Our starting design is a 68-residue minibinder that lays its second and third helices against a largely helical surface of the target, an Apea-like HEPN domain-containing protein from Streptomycetaceae.

Here is the target: MIALLHAPLYAPFTYSAHRYASFFQSLEAYHRVKKNEFGSKDVSKQEHGARVKLVVSALDAAGLPQDHVQWAKNVIQGRNDKPLKEQIVDVVSSTGKLGQRILAAVPDFPTLVYNARTGVSHGGADKGPSATQRYWCGEVLLWLMRVRLLQDLGITDSDARALRNTRFQDSLKQLSIGT

And here is the binder: NLEYNLRTVVKRINKDEDDEDDEDDEDDEEAEDELVKRITKRFSRKGLIPLMYMIAEMYGIPEDLVFV

Predicted complex (target, then binder):
Amino acid sequence: MIALLHAPLYAPFTYSAHRYASFFQSLEAYHRVKKNEFGSKDVSKQEHGARVKLVVSALDAAGLPQDHVQWAKNVIQGRNDKPLKEQIVDVVSSTGKLGQRILAAVPDFPTLVYNARTGVSHGGADKGPSATQRYWCGEVLLWLMRVRLLQDLGITDSDARALRNTRFQDSLKQLSIGT
Amino acid sequence: NLEYNLRTVVKRINKDEDDEDDEDDEDDEEAEDELVKRITKRFSRKGLIPLMYMIAEMYGIPEDLVFV
């Protein structure tokens, strides 16, 4: 996690898209390491089994060919990973006052983080974040991950300290303006 | 010495202007030792340098205290 978080800071020729990708990858790696705290699954094993049966039964009732129904079952049966937006929400919520401040300023922050990862505009209009929004999103994400790391080390006032930091405050302000 | 620099950074984390608790050096030193041990167990030398810069930036610690 820390190597992914700080590799862009020591590579002065790192492109901004690679910078954001490294920060986002650090969030994914962190969430995976913290699966005992956050959970790695969308729903319980029992709930997943039940929803798979429901979907398969509906496909059977619709008269789809059995090889298509079996293909669909095999695909959905293996898909119970926690959605990426929920993983982002987990990390934001885990930082206490810092996460609260971020969501107060940018209520859609988890969606913005998710969309900034793809870098693809949808629907012909520029619906996704601009390069400027992606930059500031990455800066706020960097501070989020820094605080989580320090909290794990037992430095429990790190969220309050980040809230007082002018670089964080400016980054969050710039991100909120770009909505 | 990297460990000495780390101890300097850790001491500055605990030095709070709000002074809301006991400032006993003996209790603080034991907590500082535990934090230093936890950090050095989890981070290699390549990881310690960026970690100390990160803490220094967040806590307003002068960079000349980080690397002597």
């Amino acid at each position: 996690m820390i190597a992914l978080l700080h590799a862009p800071l020591y590579a002065p020729f790192t492109y901004s898209a690679h910078r954001y990708a490294s920060f986002f990858q650090s969030l994914e790696a962190y969430h995976r390491v913290k699966k005992n705290e956050f959970g790695s699954k969308d729903v319980s094993k029992q709930e997943h089994g039940a929803r798979v049966k429901l979907v398969v039964s509906a496909l059977d009732a619709a008269g789809l060919p059995q090889d298509h129904v079996q293909w669909a079952k095999n695909v959905i049966q293996g898909r119970n990973d926690k959605p990426l937006k929920e993983q982002i929400v987990d990390v934001v919520s885990s930082t206490g006052k810092l996460g609260q401040r971020i969501l107060a300023a940018v209520p859609d922050f988890p969606t913005l983080v998710y969309n900034a990862r793809t870098g693809v505009s949808h629907g012909g209009a520029d619906k996704g974040p601009s390069a400027t929004q992606r930059y500031w999103c990455g800066e706020v994400l960097l501070w989020l991950m820094r605080v989580r790391l320090l909290q794990d080390l037992g430095i429990t006032d790190s969220d309050a300290r980040a809230l007082r930091n002018t670089r964080f405050q400016d980054s969050l302000k710039q991100l909120s303006i770009g909505t | 010495n990297l460990e000495y620099n780390l101890r300097t950074v850790v001491k500055r984390i605990n030095k709070d202007e709000d002074d809301e608790d006991d400032e006993d050096d003996e209790d603080d030193e034991e907590a500082e030792d535990e934090l230093v041990k936890r950090i050095t167990k989890r981070f290699s030398r390549k990881g310690l340098i960026p970690l100390m810069y990160m803490i220094a930036e967040m806590y307003g610690i002068p960079e000349d205290l980080v690397f002597v």

Every structure and outcome we discuss is a computational prediction, untested by experiment.

The binder's second helix covers the target's Leu153 and Ile155. Its third runs past the target's His6 and Leu150 toward Arg146, Arg161 and Arg167. We compare each mutant with the parent, the best design so far.

We begin with F43Y, E57K and M58I. The binder's loop residue Phe43 touches the target's Ile2 and Leu153. On helix three, Glu57 forms salt bridges with Arg146 and Arg167, and Met58 rests against Trp143, Arg146 and Leu150. The model says the trio greatly weakens the interface, and it cannot place the binder reliably. A lysine facing arginines is a plausible cause, though we cannot separate the substitutions.

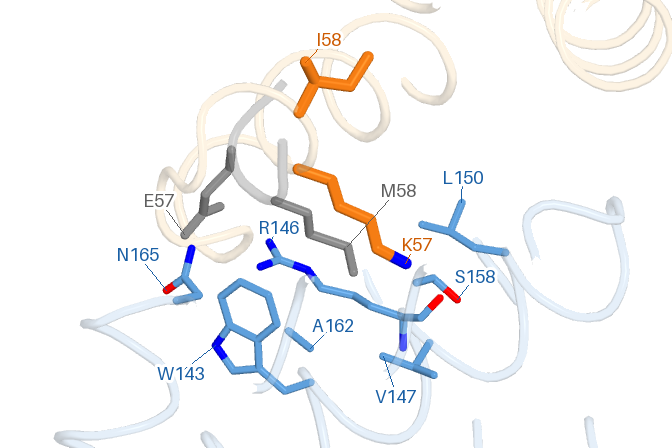
M58I and E57K laid onto the parent's pose near Trp143, Arg146 and Leu150, with old side chains gray, new ones orange and target residues blue. In every panel, a dashed line is a polar contact in that particular model; only those that persist from model to model count as bonds in the text.

Now take L35I, F43S and M58Q. Leu35, on helix two, contacts the target's Leu153 and Ile155, while Phe43 and Met58 cover the greasy patches we just saw. Together these are predicted to weaken binding sharply, leaving no dependable pose. Serine and glutamine may sacrifice too much hydrophobic contact.

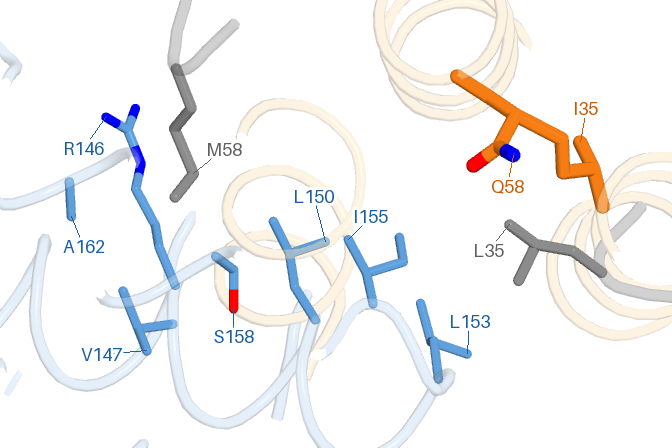
M58Q and L35I laid onto the parent's pose, near the target's Leu150, Leu153 and Ile155.

Consider Y59K alone. The binder's Tyr59, on helix three, hydrogen-bonds to the target's Asp157 and lies against it and Arg161. In the model, the substitution appears to impair binding severely, and placement becomes uncertain. Lysine could in principle pair with Asp157, but it probably cannot replace the ring's broad surface.

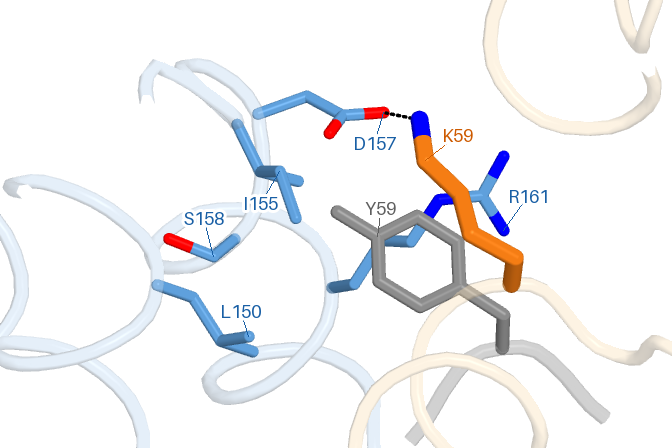
Y59K beside the target's Asp157 and Arg161.

Next come L35Y, M54S and Y59D. Alongside Leu35 and Tyr59, this changes Met54, which reaches from helix three to the target's His6, Arg146, Leu149 and Leu150. Predicted affinity turns out far lower, with no trustworthy pose. Shortening residues 54 and 59 could hollow out the interface, though any of the substitutions might contribute.

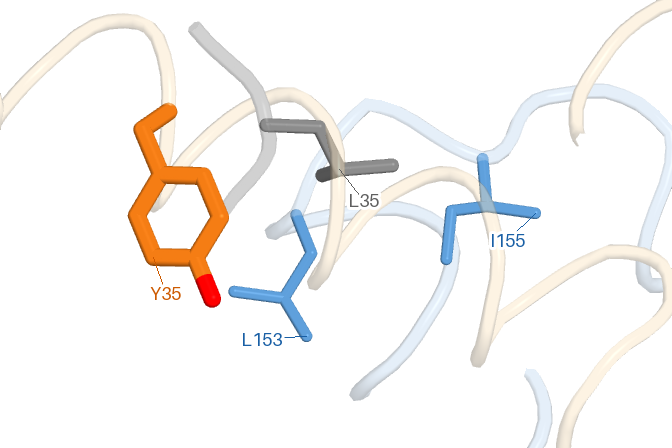
L35Y laid onto the parent's pose, near the target's Leu153 and Ile155.

D16A takes us to helix one, where the binder's Asp16 has no lasting contact with the target. This mutant comes out about level in predicted affinity. Alanine only grazes the target's Arg161, so there seems little to lose or gain. We keep the parent.

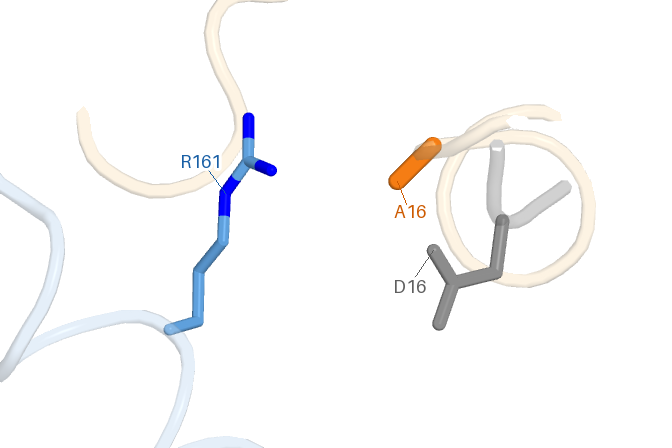
D16A near the target's Arg161, with the old binder laid onto the new pose.

Back on helix three, we have P50K, L51A and E57K. Pro50 touches the target's His6 and Tyr10, Leu51 touches Ile2 and Leu153, and Glu57 pairs with the arginines. The model says the interface is much weaker and finds no convincing pose. Charge reversal at 57 is again a suspect, but so is lost packing at 51.

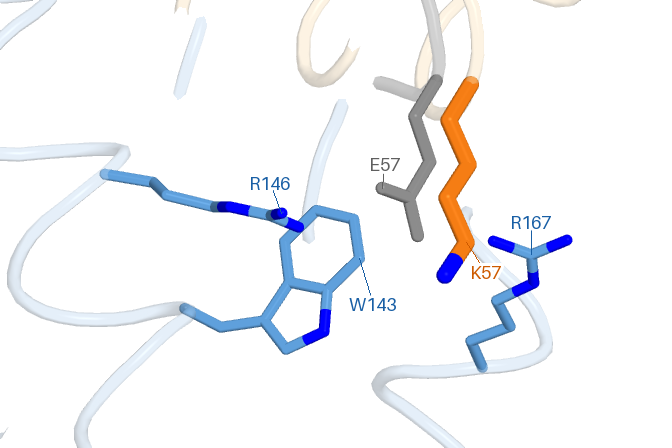
E57K laid onto the parent's pose, near the target's Trp143, Arg146 and Arg167.

What about I13L? The binder's Ile13, on helix one, leans on Ile155 in a target loop. The substitution leaves predicted binding essentially unchanged. Leucine makes the same contact, suggesting that either branching pattern fits. The parent stays.

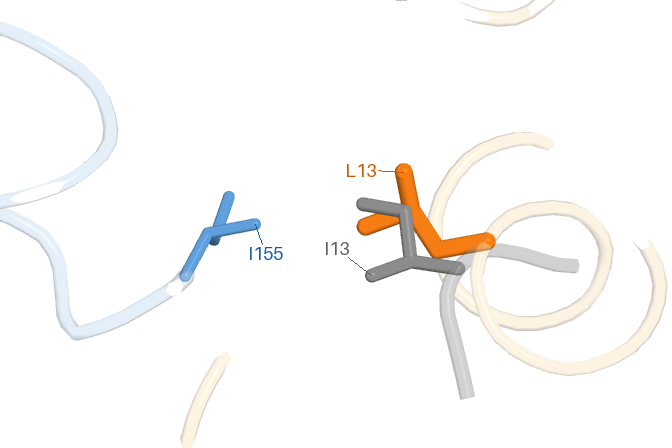
I13L beside the target's Ile155.

Now we combine N14L, K46R and P50S. Neither Asn14 on helix one nor Lys46 on helix three steadily touches the target, while Pro50 meets His6 and Tyr10. These appear to have little effect on modelled binding, and we do not keep them. Ser50 hydrogen-bonds to His6 and touches Ile2; Leu14 and Arg46 stay clear. The binder's Asp16 gains salt bridges to Arg161 and Arg164, and its Glu17 meets Asp157, but Tyr59 loses its hydrogen bond to Asp157. Perhaps gains and losses cancel.

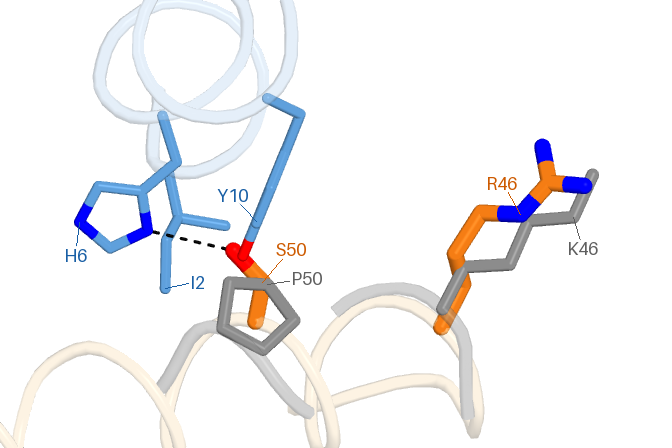
P50S and K46R, with the target's Ile2, His6 and Tyr10.

Y59D, on its own this time, replaces the tyrosine lying against the target's Asp157 and Arg161. Predicted affinity turns out much lower, and the pose is unreliable. Both charges have now fared badly here, while the previous mutant tolerated losing the hydrogen bond. I infer that the ring's packing is what matters most.

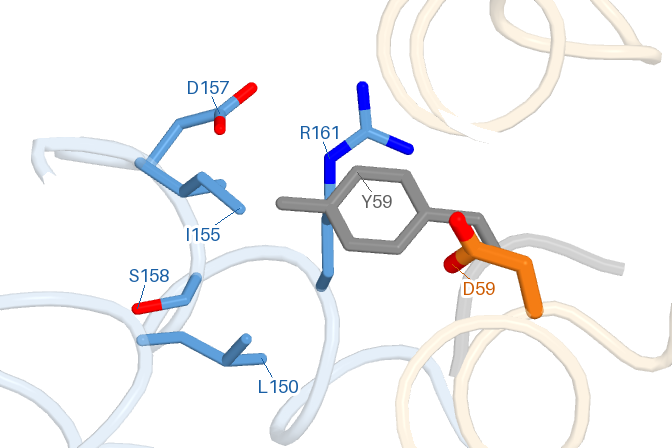
Y59D beside the target's Asp157 and Arg161.

E57D shortens the binder's acid that pairs with the target's Arg146 and Arg167. This mutant gains predicted affinity and becomes the parent. Asp57 keeps the salt bridges and adds a backbone hydrogen bond with Arg167. Nearby, the binder's Tyr53 reaches His6, and Pro50 and Met54 reach Ile2, while Leu51 leaves Ile2 and Met54 leaves His6. The shorter acid may let the helix settle more snugly.

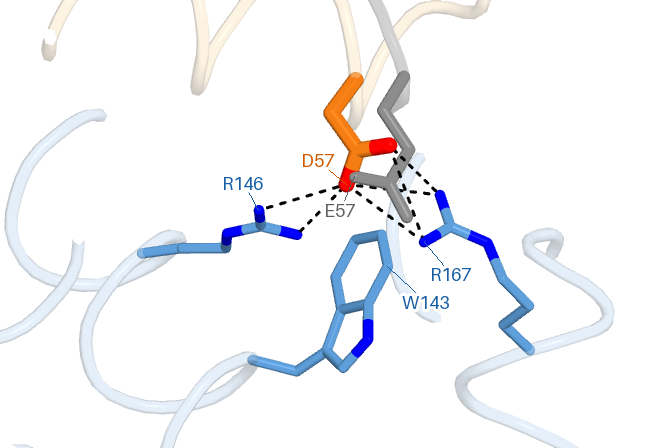
E57D with the target's Trp143, Arg146 and Arg167.

D19G changes a binder loop residue that makes no regular target contact. The model says the interface remains about as it was. Glycine makes no contact either, which likely explains the indifference, and we retain Asp19.

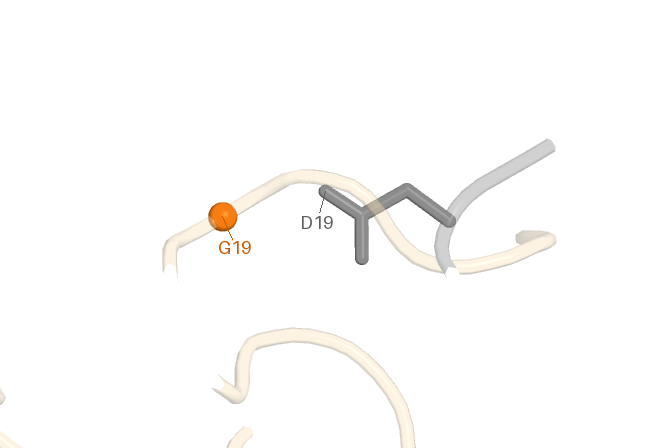
D19G, with the old binder laid onto the new pose and no target residue close enough to draw.

Now take N14L, G60D and E63L. Asn14 is off the interface; beyond helix three, Gly60 just brushes the target's Arg161, and Glu63 brushes Tyr10. The set strengthens predicted binding, so all three enter the parent. Asp60 forms salt bridges with Arg161 and Arg167, while neither leucine holds a target contact. The binder's Asp16 pairs with Arg164, Glu17 meets Asp157, and Asp57 rests against Arg146, though Tyr59 loses a backbone hydrogen bond with Arg161. Another acid among arginines is an attractive explanation, but no mutant isolates it.

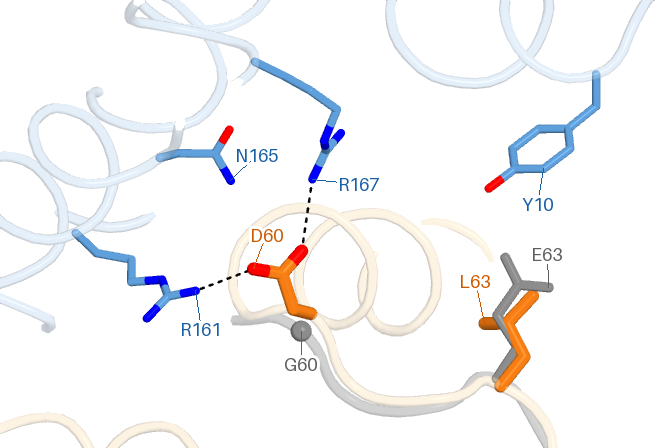
G60D and E63L, with the target's Tyr10, Arg161 and Arg167.

We turn to L35F, D57R and M58Y. In this parent, Leu35 touches the target's Ile155, Asp57 pairs with Arg146 and Arg167, and Met58 contacts Trp143, Arg146 and Leu150, with a backbone hydrogen bond to Arg161. The combination appears to impair modelled binding badly, with no clear pose. Arginine probably repels the target's arginines, and the larger rings may crowd the interface.

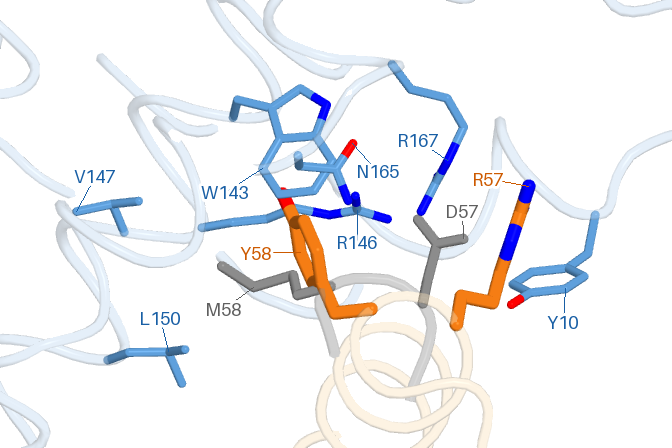
M58Y and D57R laid onto the parent's pose, near the target's Trp143, Arg146 and Arg167.

Consider E17K, L35Y and M58L. The binder's loop residue Glu17 sits against the like-charged Asp157 of the target; Leu35 and Met58 sit as just described. Predicted affinity turns out far lower. Lys17 still touches Asp157, and Tyr35 keeps Ile155 while hydrogen-bonding to Gly154's backbone. Leu58 keeps Trp143 but trades Arg146 and Leu150 for Arg161, Ala162 and Asn165. Among other shifts, the binder's Ile39 loses Leu153. Poorer hydrophobic packing may contribute, but the contacts do not clearly explain so large a drop.

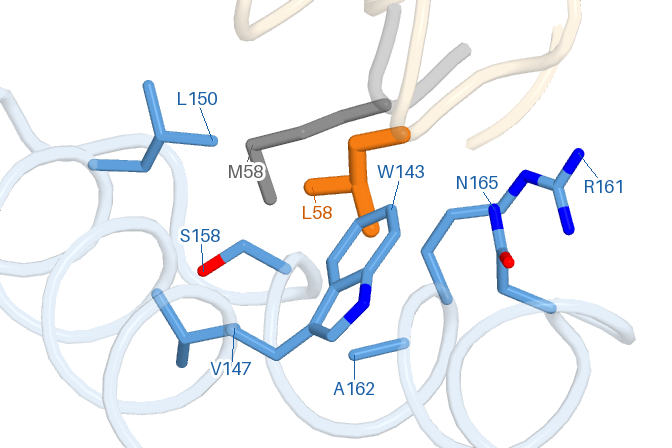
M58L among the target's Trp143, Leu150, Arg161, Ala162 and Asn165.

L48I changes a residue on the binder's third helix that has no steady target contact. This mutant roughly matches the parent in predicted affinity. Isoleucine also stays off the interface, presumably why little changes, and we keep leucine.

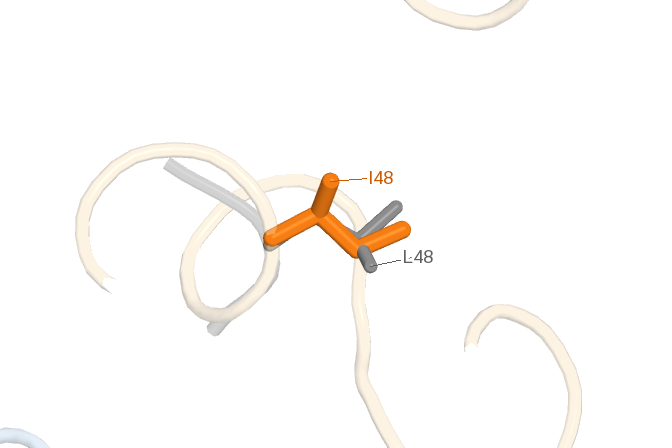
L48I, with no target residue close enough to draw.

Our best design therefore carries N14L, E57D, G60D and E63L. Its interface is confidently modelled, and it is predicted to bind far better than the starting design.

Here is its sequence: NLEYNLRTVVKRILKDEDDEDDEDDEDDEEAEDELVKRITKRFSRKGLIPLMYMIADMYDIPLDLVFV

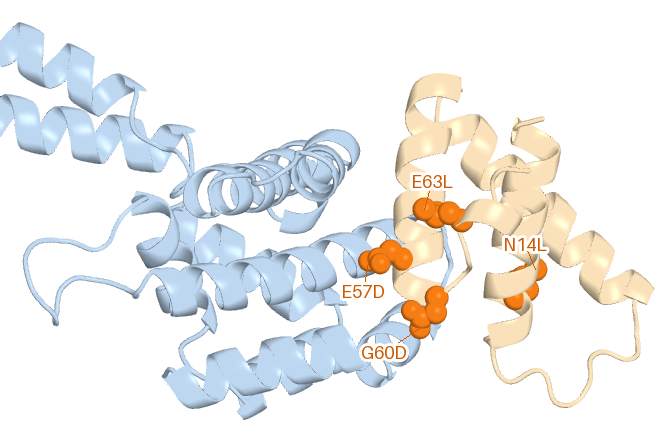
The whole final complex, with the target pale blue, the binder pale orange and side chains that differ from the start as orange spheres.

So what does this target want? The predictions favor hydrophobic cover for its Ile2, Trp143, Leu149, Leu150, Leu153 and Ile155, supplied by the binder's Leu35, Ile39, Phe43, Leu51, Met54, Ile55 and Met58, with isoleucine or leucine at 13. The binder's Arg38 and Arg42 add hydrogen bonds to the target's backbone, and Pro50 and Tyr53 rest on His6.

They also favor acids facing the target's arginines: aspartate over glutamate at binder position 57, and probably aspartate at 60, with Asp16 reaching Arg161 and Arg164. Between 57 and 60, they favor keeping Tyr59's ring against Arg161.

They argue against either lysine or aspartate at 59, and against positive charge at 57. Replacing Leu35, Phe43, Leu51, Met54 or Met58 also looks risky, although those warnings, like the one at 57, come only from combined substitutions.